Editing an antibody Fv against a HigB family toxin

The target is a type II toxin-antitoxin system HigB family toxin from the Bacteroidota/Chlorobiota group.

Target sequence: MKPIRNLIDEIENGNFESPQELIKTRPDADCVHGGEFYFFDINIHRTLILIEFEENGAATIVWAGNHDDYELTFKNNRKVIKKWLRDNDWI

Starting Fv, numbered sequentially along each chain: VH: EVQLVQSGAEVKKPGSSVKVSCKASGYTFKSSAISWVRQAPGQGLEWMGEIIVILDFPYYAQKFQGRVTITADESTSTAYMELSSLRSEDTAVYYCARGDFNIGGLLYWGQGTLVTVSS VL: NFMLTQPHSVSESPGKTVTISCTRSSGRIRNRFLQWYQQRPGSAPTTVIYRGSNRFSGVPDRFSGSIDSSSNSASLTISGLKTEDEADYYCQSYDSGHRAFVFGGGTKLTVL

Predicted starting complex, target first:
């Protein structure tokens, strides 16, 4: 709730121009594809966010779920995450 | 079978508020977003906002920021849209619709709720 | 901010083919977040095409969607027109900068 709103505001108000700038401010960002797709842990939720650095850091919530949902969907596996992104036309 | 069933028509006076409900069934409510779209008589579709249910996180169209509140109750699988400070130009049919992260669009629509604002 | 521009109305005879355009005013039009909705008079909208060219469940294969990058537009094509296709059609996209859905103005299809 409030933590996710704070995160989205931080990303969009931070004027990050690169993944490197983002990670310096948010070392908890887990980049999973292309320098633009990141998982964040927010309380009991795992949230996949697309950050478009060329669009002034616009943040789009791509997927959200609890940790059980995450493991069922992505198997804690980068190759599975990439396949999911491709199957859903994110990449 | 996915269904979105909305509350009944309402007649309101200017300056009051309206709260429309949207009860979902036939799918896992928490794993979706619910959008609200309105249509004034003879006019097109206008997006008002949505809520990402599992995060309890609403987005609002800039035009409605400050007047609209979108909420969801997971225990009853029901989303709500409340529009305050009603004016005659808010007379419209209000639709809820299920959004889907996989598609990025609206897949299933409620039947609509007519809200009439008149003095 | 961008707009999606559709013709106000189109008409064509039963059995013929019609194409409804949807032109994006700024930024690149993409299959992602490009939907088409059908609304018959007095009814709620229903989803016809999602992600540019995919037919939603139960939609006849005479409905198709496409994107033309050179004109920055999408098209909904309905072949073998039937009188039941008479409806309003809306395209929709997503404005990532404002995190908002954007609808086209709608096109009234008349089948004569």
């Amino acid at each position: 709730m409030k933590p996710i709103r704070n995160l989205i505001d931080e990303i969009e108000n931070g004027n990050f121009e690169s993944p490197q700038e983002l990670i310096k401010t948010r070392p908890d960002a887990d980049c999973v594809h292309g320098g633009e797709f990141y998982f964040f842990d927010i309380n009991i939720h795992r949230t996949l966010i697309l950050i478009e650095f060329e669009e002034n850091g616009a943040a789009t919530i791509v997927w959200a779920g609890n940790h059980d949902d995450y493991e069922l969907t992505f198997k804690n596996n980068r190759k599975v995450i990439k396949k999911w992104l491709r199957d859903n036309d994110w990449i | 079978e996915v269904q979105l069933v909305q509350s009944g028509a309402e007649v309101k006076k200017p300056g009051s508020s309206v709260k429309v409900s949207c009860k979902a069934s036939g799918y896992t409510f928490k794993s979706s977003a619910i959008s609200w779209v309105r249509q004034a008589p003879g006019q097109g579709l206008e997006w008002m906002g949505e809520i990402i249910v599992i995060l309890d996180f609403p987005y609002y169209a800039q035009k409605f920021q400050g007047r609209v509140t979108i909420t969801a109750d997971e225990s009853t699988s029901t989303a709500y849209m409340e529009l305050s400070s009603l004016r005659s130009e808010d007379t419209a049919v209000y639709y809820c619709a299920r959004g889907d992260f996989n598609i990025g669009g609206l897949l299933y629509w409620g039947q609509g709720t007519l809200v009439t604002v008149s003095s | 901010n961008f707009m999606l521009t559709q013709p106000h109305s189109v008409s064509e005879s039963p059995g013929k083919t019609v194409t409804i355009s949807c032109t994006r005013s700024s930024g690149r039009i993409r299959n992602r977040f490009l939907q088409w909705y059908q609304q018959r008079p007095g009814s709620a909208p229903t989803t016809v095409i999602y992600r540019g060219s995919n037919r939603f469940s139960g939609v006849p294969d005479r409905f198709s969607g496409s994107i033309d990058s050179s004109s920055n537009s999408a098209s909904l094509t309905i072949s073998g027109l039937k009188t039941e296709d008479e409806a309003d059609y809306y395209c929709q996209s997503y404005d990532s900068g404002h995190r908002a859905f954007v609808f086209g103005g709608g096109t009234k299809l008349t089948v004569l």

All structures and binding effects here are model predictions, so experiments could tell a different story.

1. Q: Heavy-chain F101, in CDR-H3, rests against target V62 and W63. Does F101I gain affinity? A: Yes, predicted affinity improves, and this design becomes the current lead. Isoleucine keeps the V62 contact, though W63 packing and a hydrogen bond from light-chain R51 to the target N88 backbone disappear. A branched aliphatic side chain may fit this hydrophobic strand better than a ring.

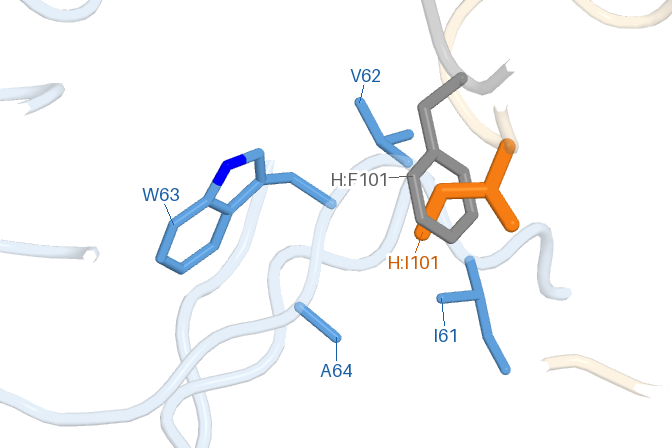
Heavy-chain F101I, with the old side chain gray, the new one orange, and target I61, V62, W63 and A64 blue. These views use one predicted model apiece and draw its polar contacts as dashes; the discussion ignores those that don't recur across predictions.

2. Q: Heavy-chain D56, in CDR-H2, has no consistent target contact in the current lead. Should D56R bind worse? A: Yes, it is expected to, so aspartate stays. Arginine finds no stable partner either, and the contacts do not explain the loss.

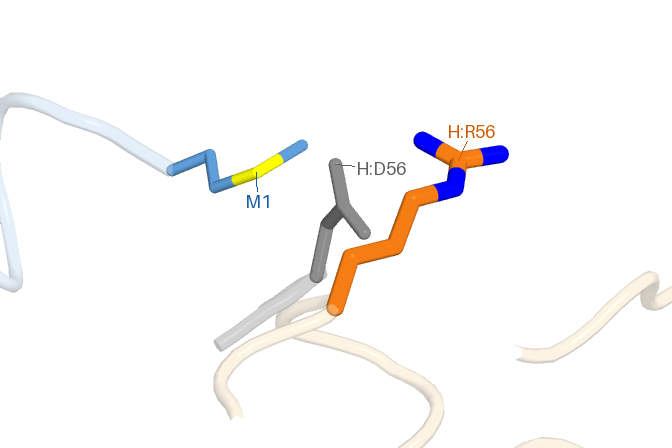
Heavy-chain D56R, shown with target M1.

3. Q: Light-chain S96, in CDR-L3, hydrogen-bonds to target E52. Does S96D make the antibody stick better? A: No, predicted binding is far worse. The variant cannot be placed on the target with confidence, but repulsion between the new carboxylate and E52 is a plausible cause.

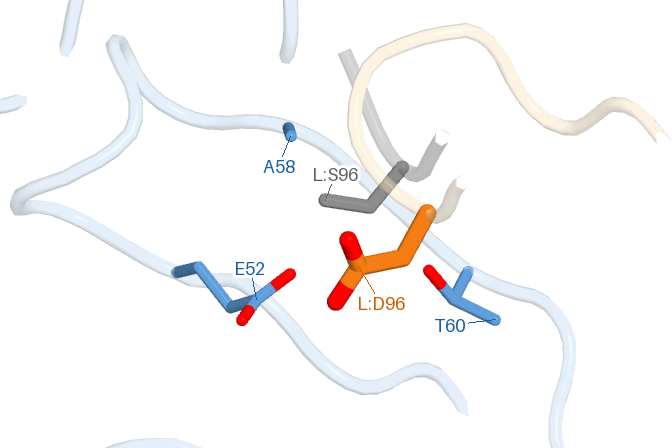
Light-chain S96D, shown with target E52, A58 and T60.

4. Q: Heavy-chain L55, in CDR-H2, nestles against target H45, I61 and A64. Does L55W bind more tightly or more loosely than the current lead? A: More loosely, by prediction. No reliable bound structure emerges, so it is only an inference that the indole is too bulky for this spot.

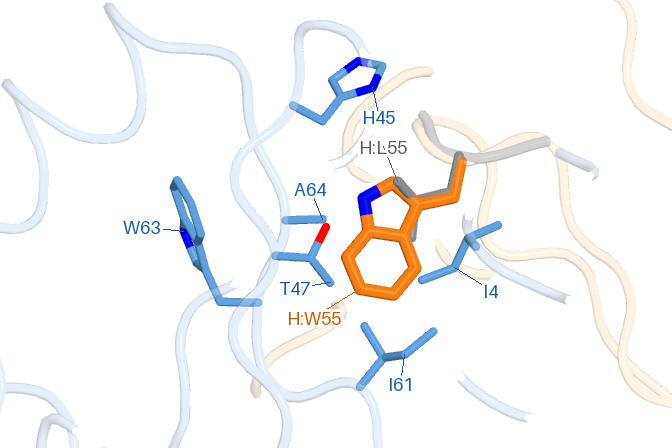
Heavy-chain L55W laid onto the earlier design's pose, with target I4, H45, I61 and A64.

5. Q: Light-chain S96K puts a positive charge in place of the serine bonded to target E52. Does it raise affinity? A: No, computed affinity falls. Lysine only grazes target L50, E52 and W90, forming no salt bridge. Heavy-chain L55 loses its packing with target H45, light-chain Y94 its packing with target T60, and heavy-chain P58 its backbone hydrogen bond to target R5. The long side chain probably disturbs the fit despite its complementary charge.

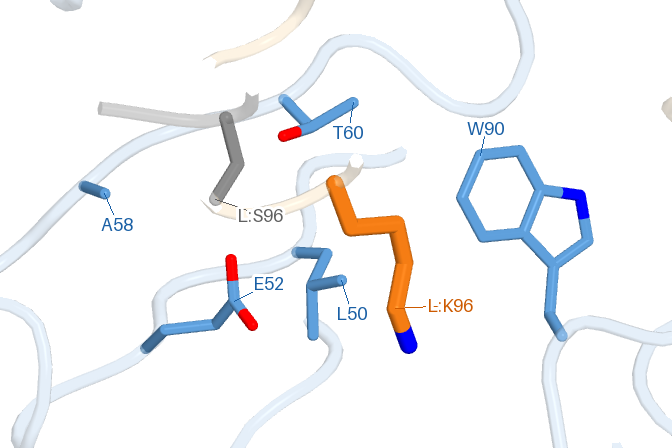
Light-chain S96K, shown with target L50, E52 and W90.

6. Q: Heavy-chain F57, in CDR-H2, lies across target I4, R5, I8 and I61. Should F57S weaken binding? A: Yes, the predicted loss is large. The bound geometry is uncertain, but a small polar serine is unlikely to replace a ring that spans a largely hydrophobic patch between helix and strand.

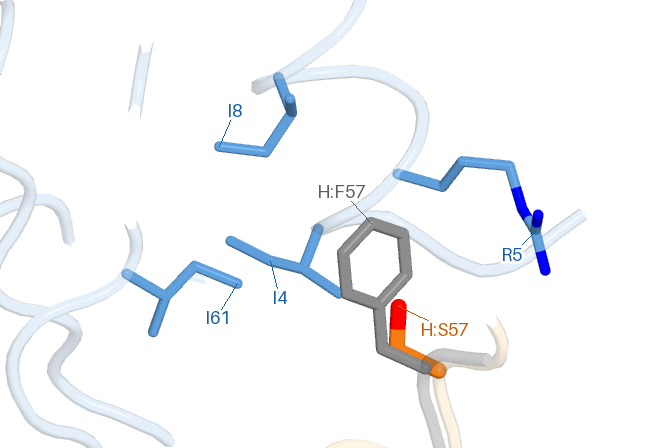
Heavy-chain F57S, shown with target I4, R5, I8 and I61.

7. Q: Heavy-chain I101 leans on target V62. Does I101V, one carbon smaller, improve the grip? A: No, modelled binding is much worse, and isoleucine stays. There is no dependable pose to inspect, though valine may simply be too short to reach the strand well.

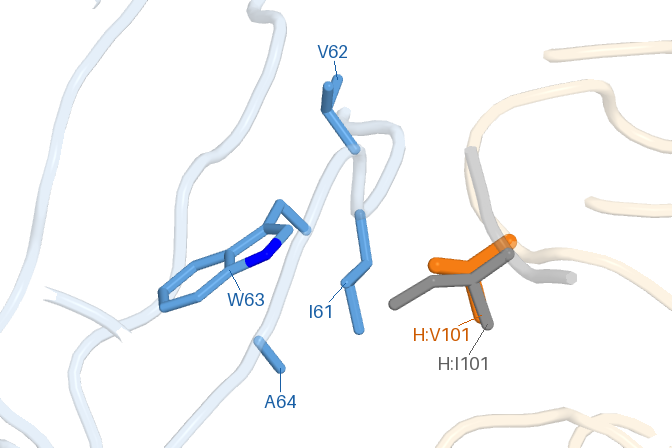
Heavy-chain I101V, shown with target I61, V62, W63 and A64.

8. Q: Heavy-chain N102, in CDR-H3, contacts target W84 and hydrogen-bonds to target N88. Is N102G a tighter or a looser binder? A: Tighter in the prediction, and it becomes the current lead. Glycine gives up both contacts and only brushes target I61, V62 and W90. Removing the side chain may let the loop backbone settle closer to the target strand.

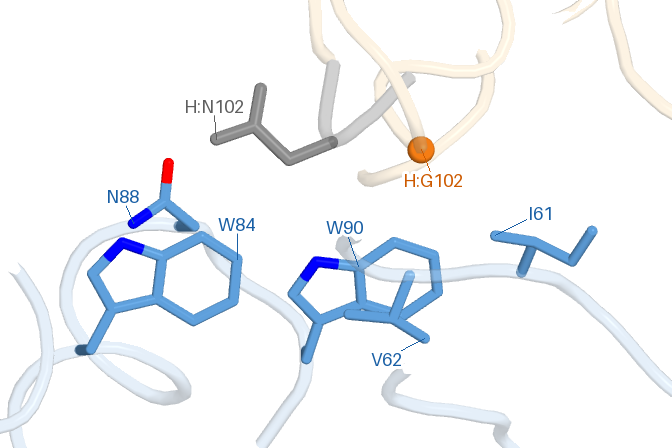
Heavy-chain N102G, shown with target I61, V62, W84, N88 and W90.

9. Q: Heavy-chain I101 now sits against target I61 and W63. Is I101Y a gain-of-affinity edit? A: No, it lowers predicted affinity. Tyrosine covers target V62, W63 and A64 and hydrogen-bonds to the A64 backbone, while heavy-chain K30 and D56 gain salt bridges to target D69 and K2. However, light-chain R51 loses its bridge to target D89, and light-chain Y94 its packing with target T60. The ring may shift the antibody at the light chain's expense.

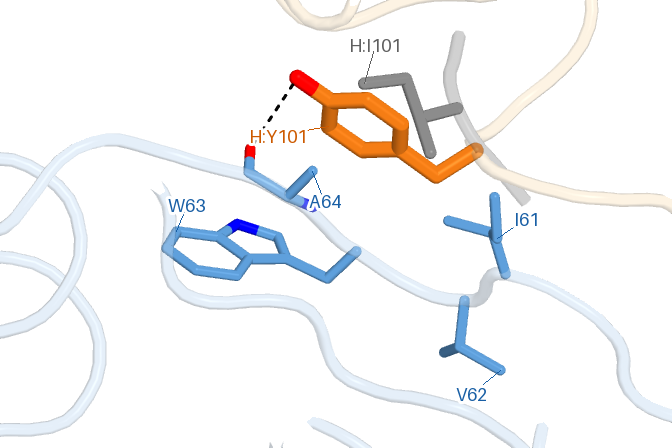
Heavy-chain I101Y, shown with target I61, V62, W63 and A64.

10. Q: Heavy-chain G104, in CDR-H3, makes no lasting contact with the target. Should G104K bind worse than the current lead? A: No, it is predicted to bind better, and the edit is carried forward. Lysine lies against target T60, while light-chain Y94 loses its packing there. With no new salt bridge, the benefit probably comes from the hydrocarbon part of the side chain.

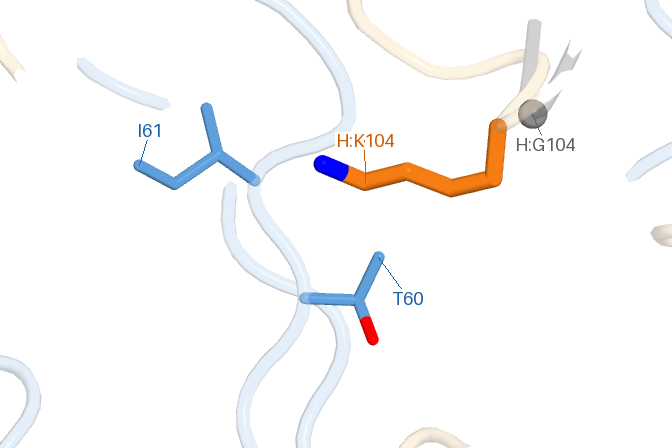
Heavy-chain G104K, shown with target T60 and I61.

11. Q: Heavy-chain K30, in CDR-H1, forms a salt bridge with target D69, and heavy-chain Y59, in CDR-H2, skims target R5. Does K30R+Y59K help the antibody stick? A: Yes, computed binding improves, making this the current lead. Arginine keeps the bridge, and the new lysine has no regular partner. A backbone hydrogen bond from heavy-chain D56 to target K2 appears, while that from heavy-chain P58 to target R5 goes. Neither edit can be credited alone.

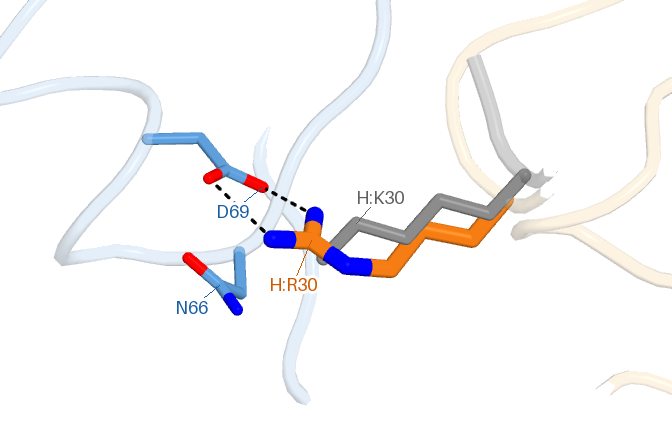
Heavy-chain K30R, shown with target N66 and D69.

12. Q: Heavy-chain L55 now contacts target I4, H45, I61 and A64, while light-chain Y94, in CDR-L3, just reaches target T60. Does heavy-chain L55F + light-chain Y94H tighten or loosen binding? A: It loosens predicted binding greatly. Phenylalanine adds target I42 and T47, and histidine makes no stable contact. Heavy-chain I54 comes off target A64 and G65, and light-chain R51 loses its bridge to target D89. The ring may crowd its neighbour, although either edit could be responsible.

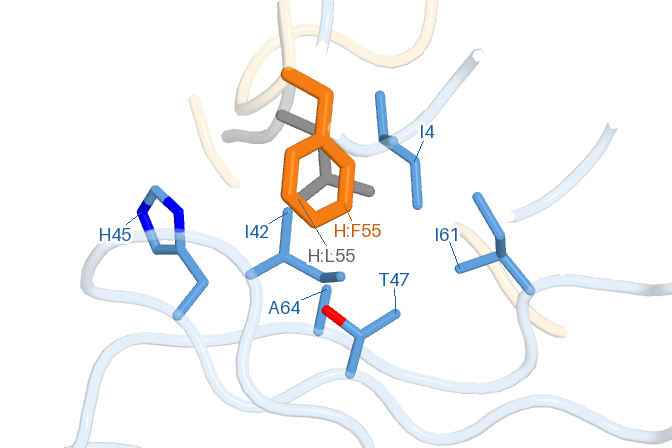
Heavy-chain L55F, shown with target I4, I42, H45, T47, I61 and A64.

13. Q: Light-chain R99, in CDR-L3, lies along target I8 and forms a salt bridge with target E12, and heavy-chain L55 has the same four partners. Does heavy-chain L55F + light-chain R99S gain affinity? A: No, modelled affinity drops sharply. Phenylalanine again adds target I42 and T47, but serine holds neither of arginine's contacts. Light-chain R51 gains a hydrogen bond to target N88, while heavy-chain R30, I54 and G102 lose their links to target D69, G65 and V62, respectively. Both L55F designs disturb heavy-chain I54, which suggests crowding without isolating it.

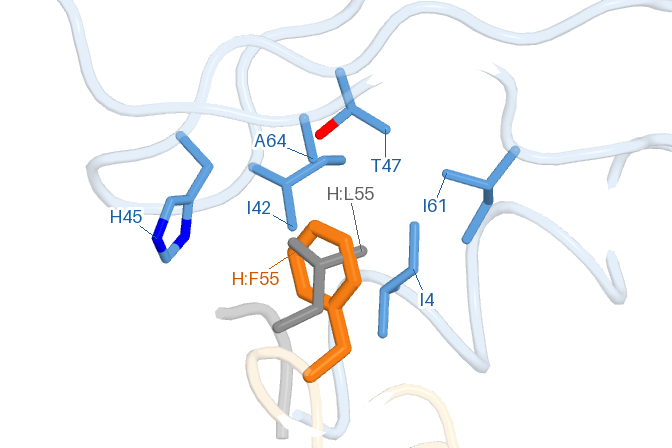
Heavy-chain L55F in this pairing, with target I4, I42, H45, T47, I61 and A64.

14. Q: Light-chain F33, in CDR-L1, presses on target T60 and W90, and light-chain R99 holds target I8 and E12. Should F33M+R99S bind worse? A: Yes, it is predicted to fall behind the current lead. Methionine keeps only W90, serine merely grazes target E12 and A59, and light-chain R30 loses a salt bridge to target E52. Reduced packing and lost charge pairing could both contribute.

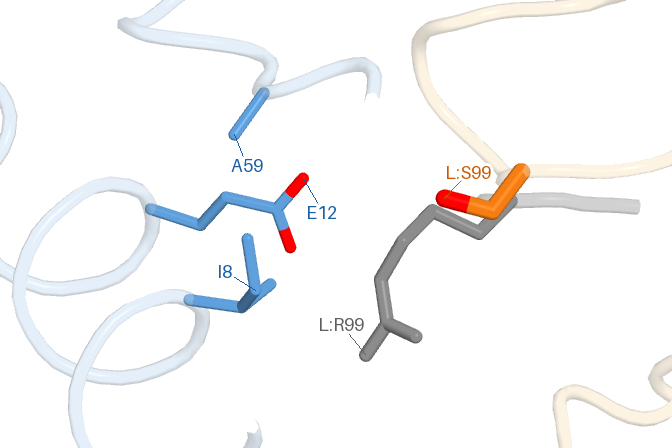
Light-chain R99S, shown with target I8, E12 and A59.

15. Q: Heavy-chain R30 pairs with target D69. Does reversing its charge with R30E make the antibody stick better? A: No, predicted binding stays roughly where it was, and the current lead is kept. Glutamate has no steady partner, light-chain R30 loses its bridge to target E52, and light-chain R99 leaves target I8. The D69 bridge apparently contributes little.

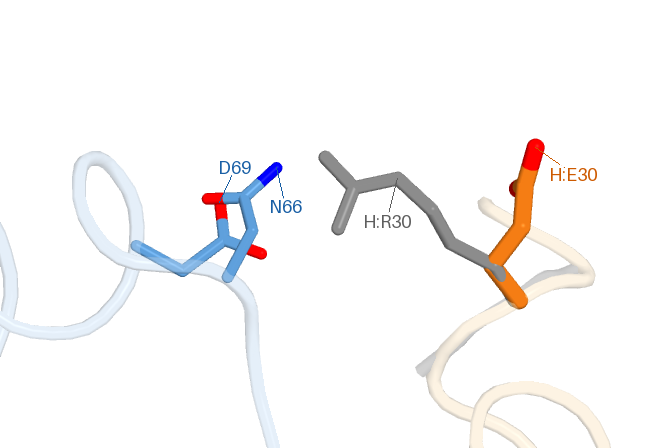
Heavy-chain R30E, shown with target N66 and D69.

16. Q: Heavy-chain L55 touches target I4, H45, I61 and A64. Does its isomer, in L55I, bind more tightly or more loosely? A: More loosely, according to the prediction. Only the H45 contact survives. Size and hydrophobicity hardly change, so branching nearer the backbone probably gives a shape that fits less well.

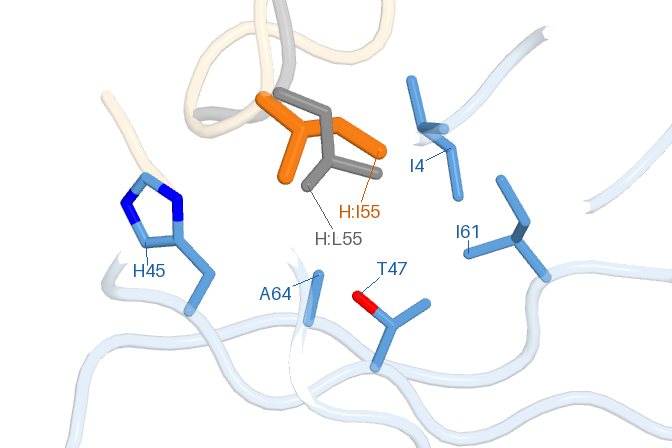
Heavy-chain L55I, shown with target I4, H45, I61 and A64.

17. Q: Light-chain S96 still hydrogen-bonds to target E52. Does S96T increase affinity? A: No, computed affinity is about unchanged, and serine stays. Threonine only lightly touches target E52, A58 and T60, without the hydrogen bond. Taken with aspartate and lysine, this suggests that being small and uncharged matters more than the bond itself.

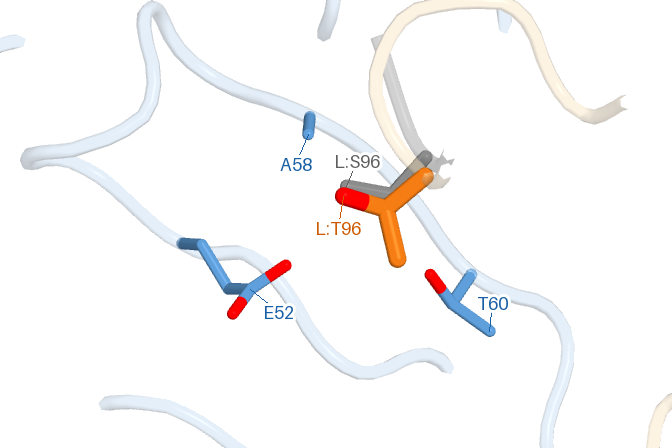
Light-chain S96T, shown with target E52, A58 and T60.

18. Q: Heavy-chain G102 makes a backbone-to-backbone hydrogen bond with target V62, and light-chain Y94 brushes target T60. Should heavy-chain G102I + light-chain Y94R bind worse than the current lead? A: Yes, far worse in the prediction. Isoleucine trades that bond for packing against target W84 and N88, and arginine finds no consistent partner. Heavy-chain D56 and P58 and light-chain H98 gain contacts, but heavy-chain F57 and light-chain R99 both lose target I8. Isoleucine may hold the loop off the strand, though the two edits cannot be separated.

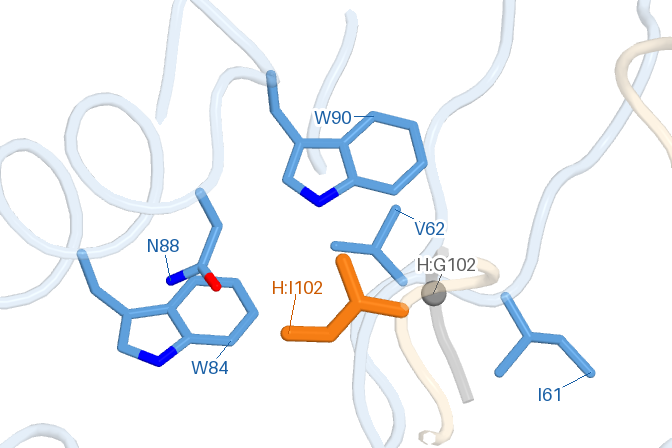
Heavy-chain G102I, shown with target V62, W84 and N88.

The best of the series is design 11, carrying heavy-chain K30R+Y59K+F101I+N102G+G104K. It is predicted to bind far better than the start, and its interface is modelled with confidence.

Final sequence: VH: EVQLVQSGAEVKKPGSSVKVSCKASGYTFRSSAISWVRQAPGQGLEWMGEIIVILDFPKYAQKFQGRVTITADESTSTAYMELSSLRSEDTAVYYCARGDIGIKGLLYWGQGTLVTVSS VL: NFMLTQPHSVSESPGKTVTISCTRSSGRIRNRFLQWYQQRPGSAPTTVIYRGSNRFSGVPDRFSGSIDSSSNSASLTISGLKTEDEADYYCQSYDSGHRAFVFGGGTKLTVL

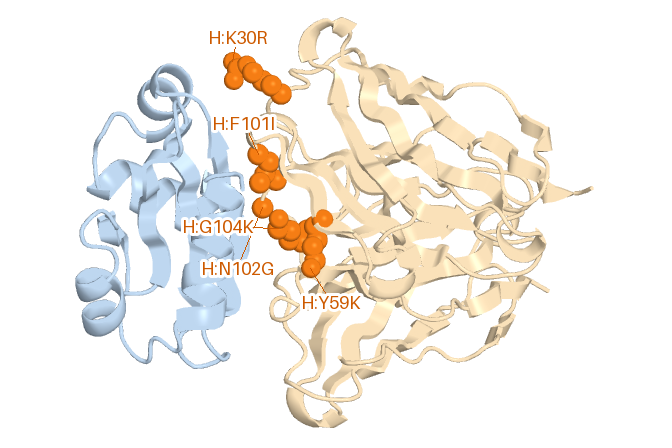
The whole final complex, with the target pale blue, the antibody pale orange and the side chains that differ from the start as orange spheres.

What does this target want from a binder? The predictions favor closely fitted hydrophobic side chains over target I61 to A64, H45 and the helix bearing I4 and I8. On the heavy chain, that means leucine at 55, phenylalanine at 57 and isoleucine at 101. They also favor heavy-chain glycine at 102, whose backbone pairs with target V62, and lysine at 104, which reaches target T60. Heavy-chain position 30 tolerates either charge.

On the light chain, the predictions favor a small, neutral serine or threonine at 96, beside target E52. They also support keeping light-chain F33 against target T60 and W90, and light-chain R99 against target I8 and E12, although that evidence comes from paired edits. Light-chain R32 and R51, never edited here, hold target N88 to W90.

The models argue against charge at light-chain 96 and, on the heavy chain, against rings or early branching at 55, serine at 57, and valine or an aromatic at 101. Extra contacts at one position are no guarantee of better predicted binding when they come with losses elsewhere.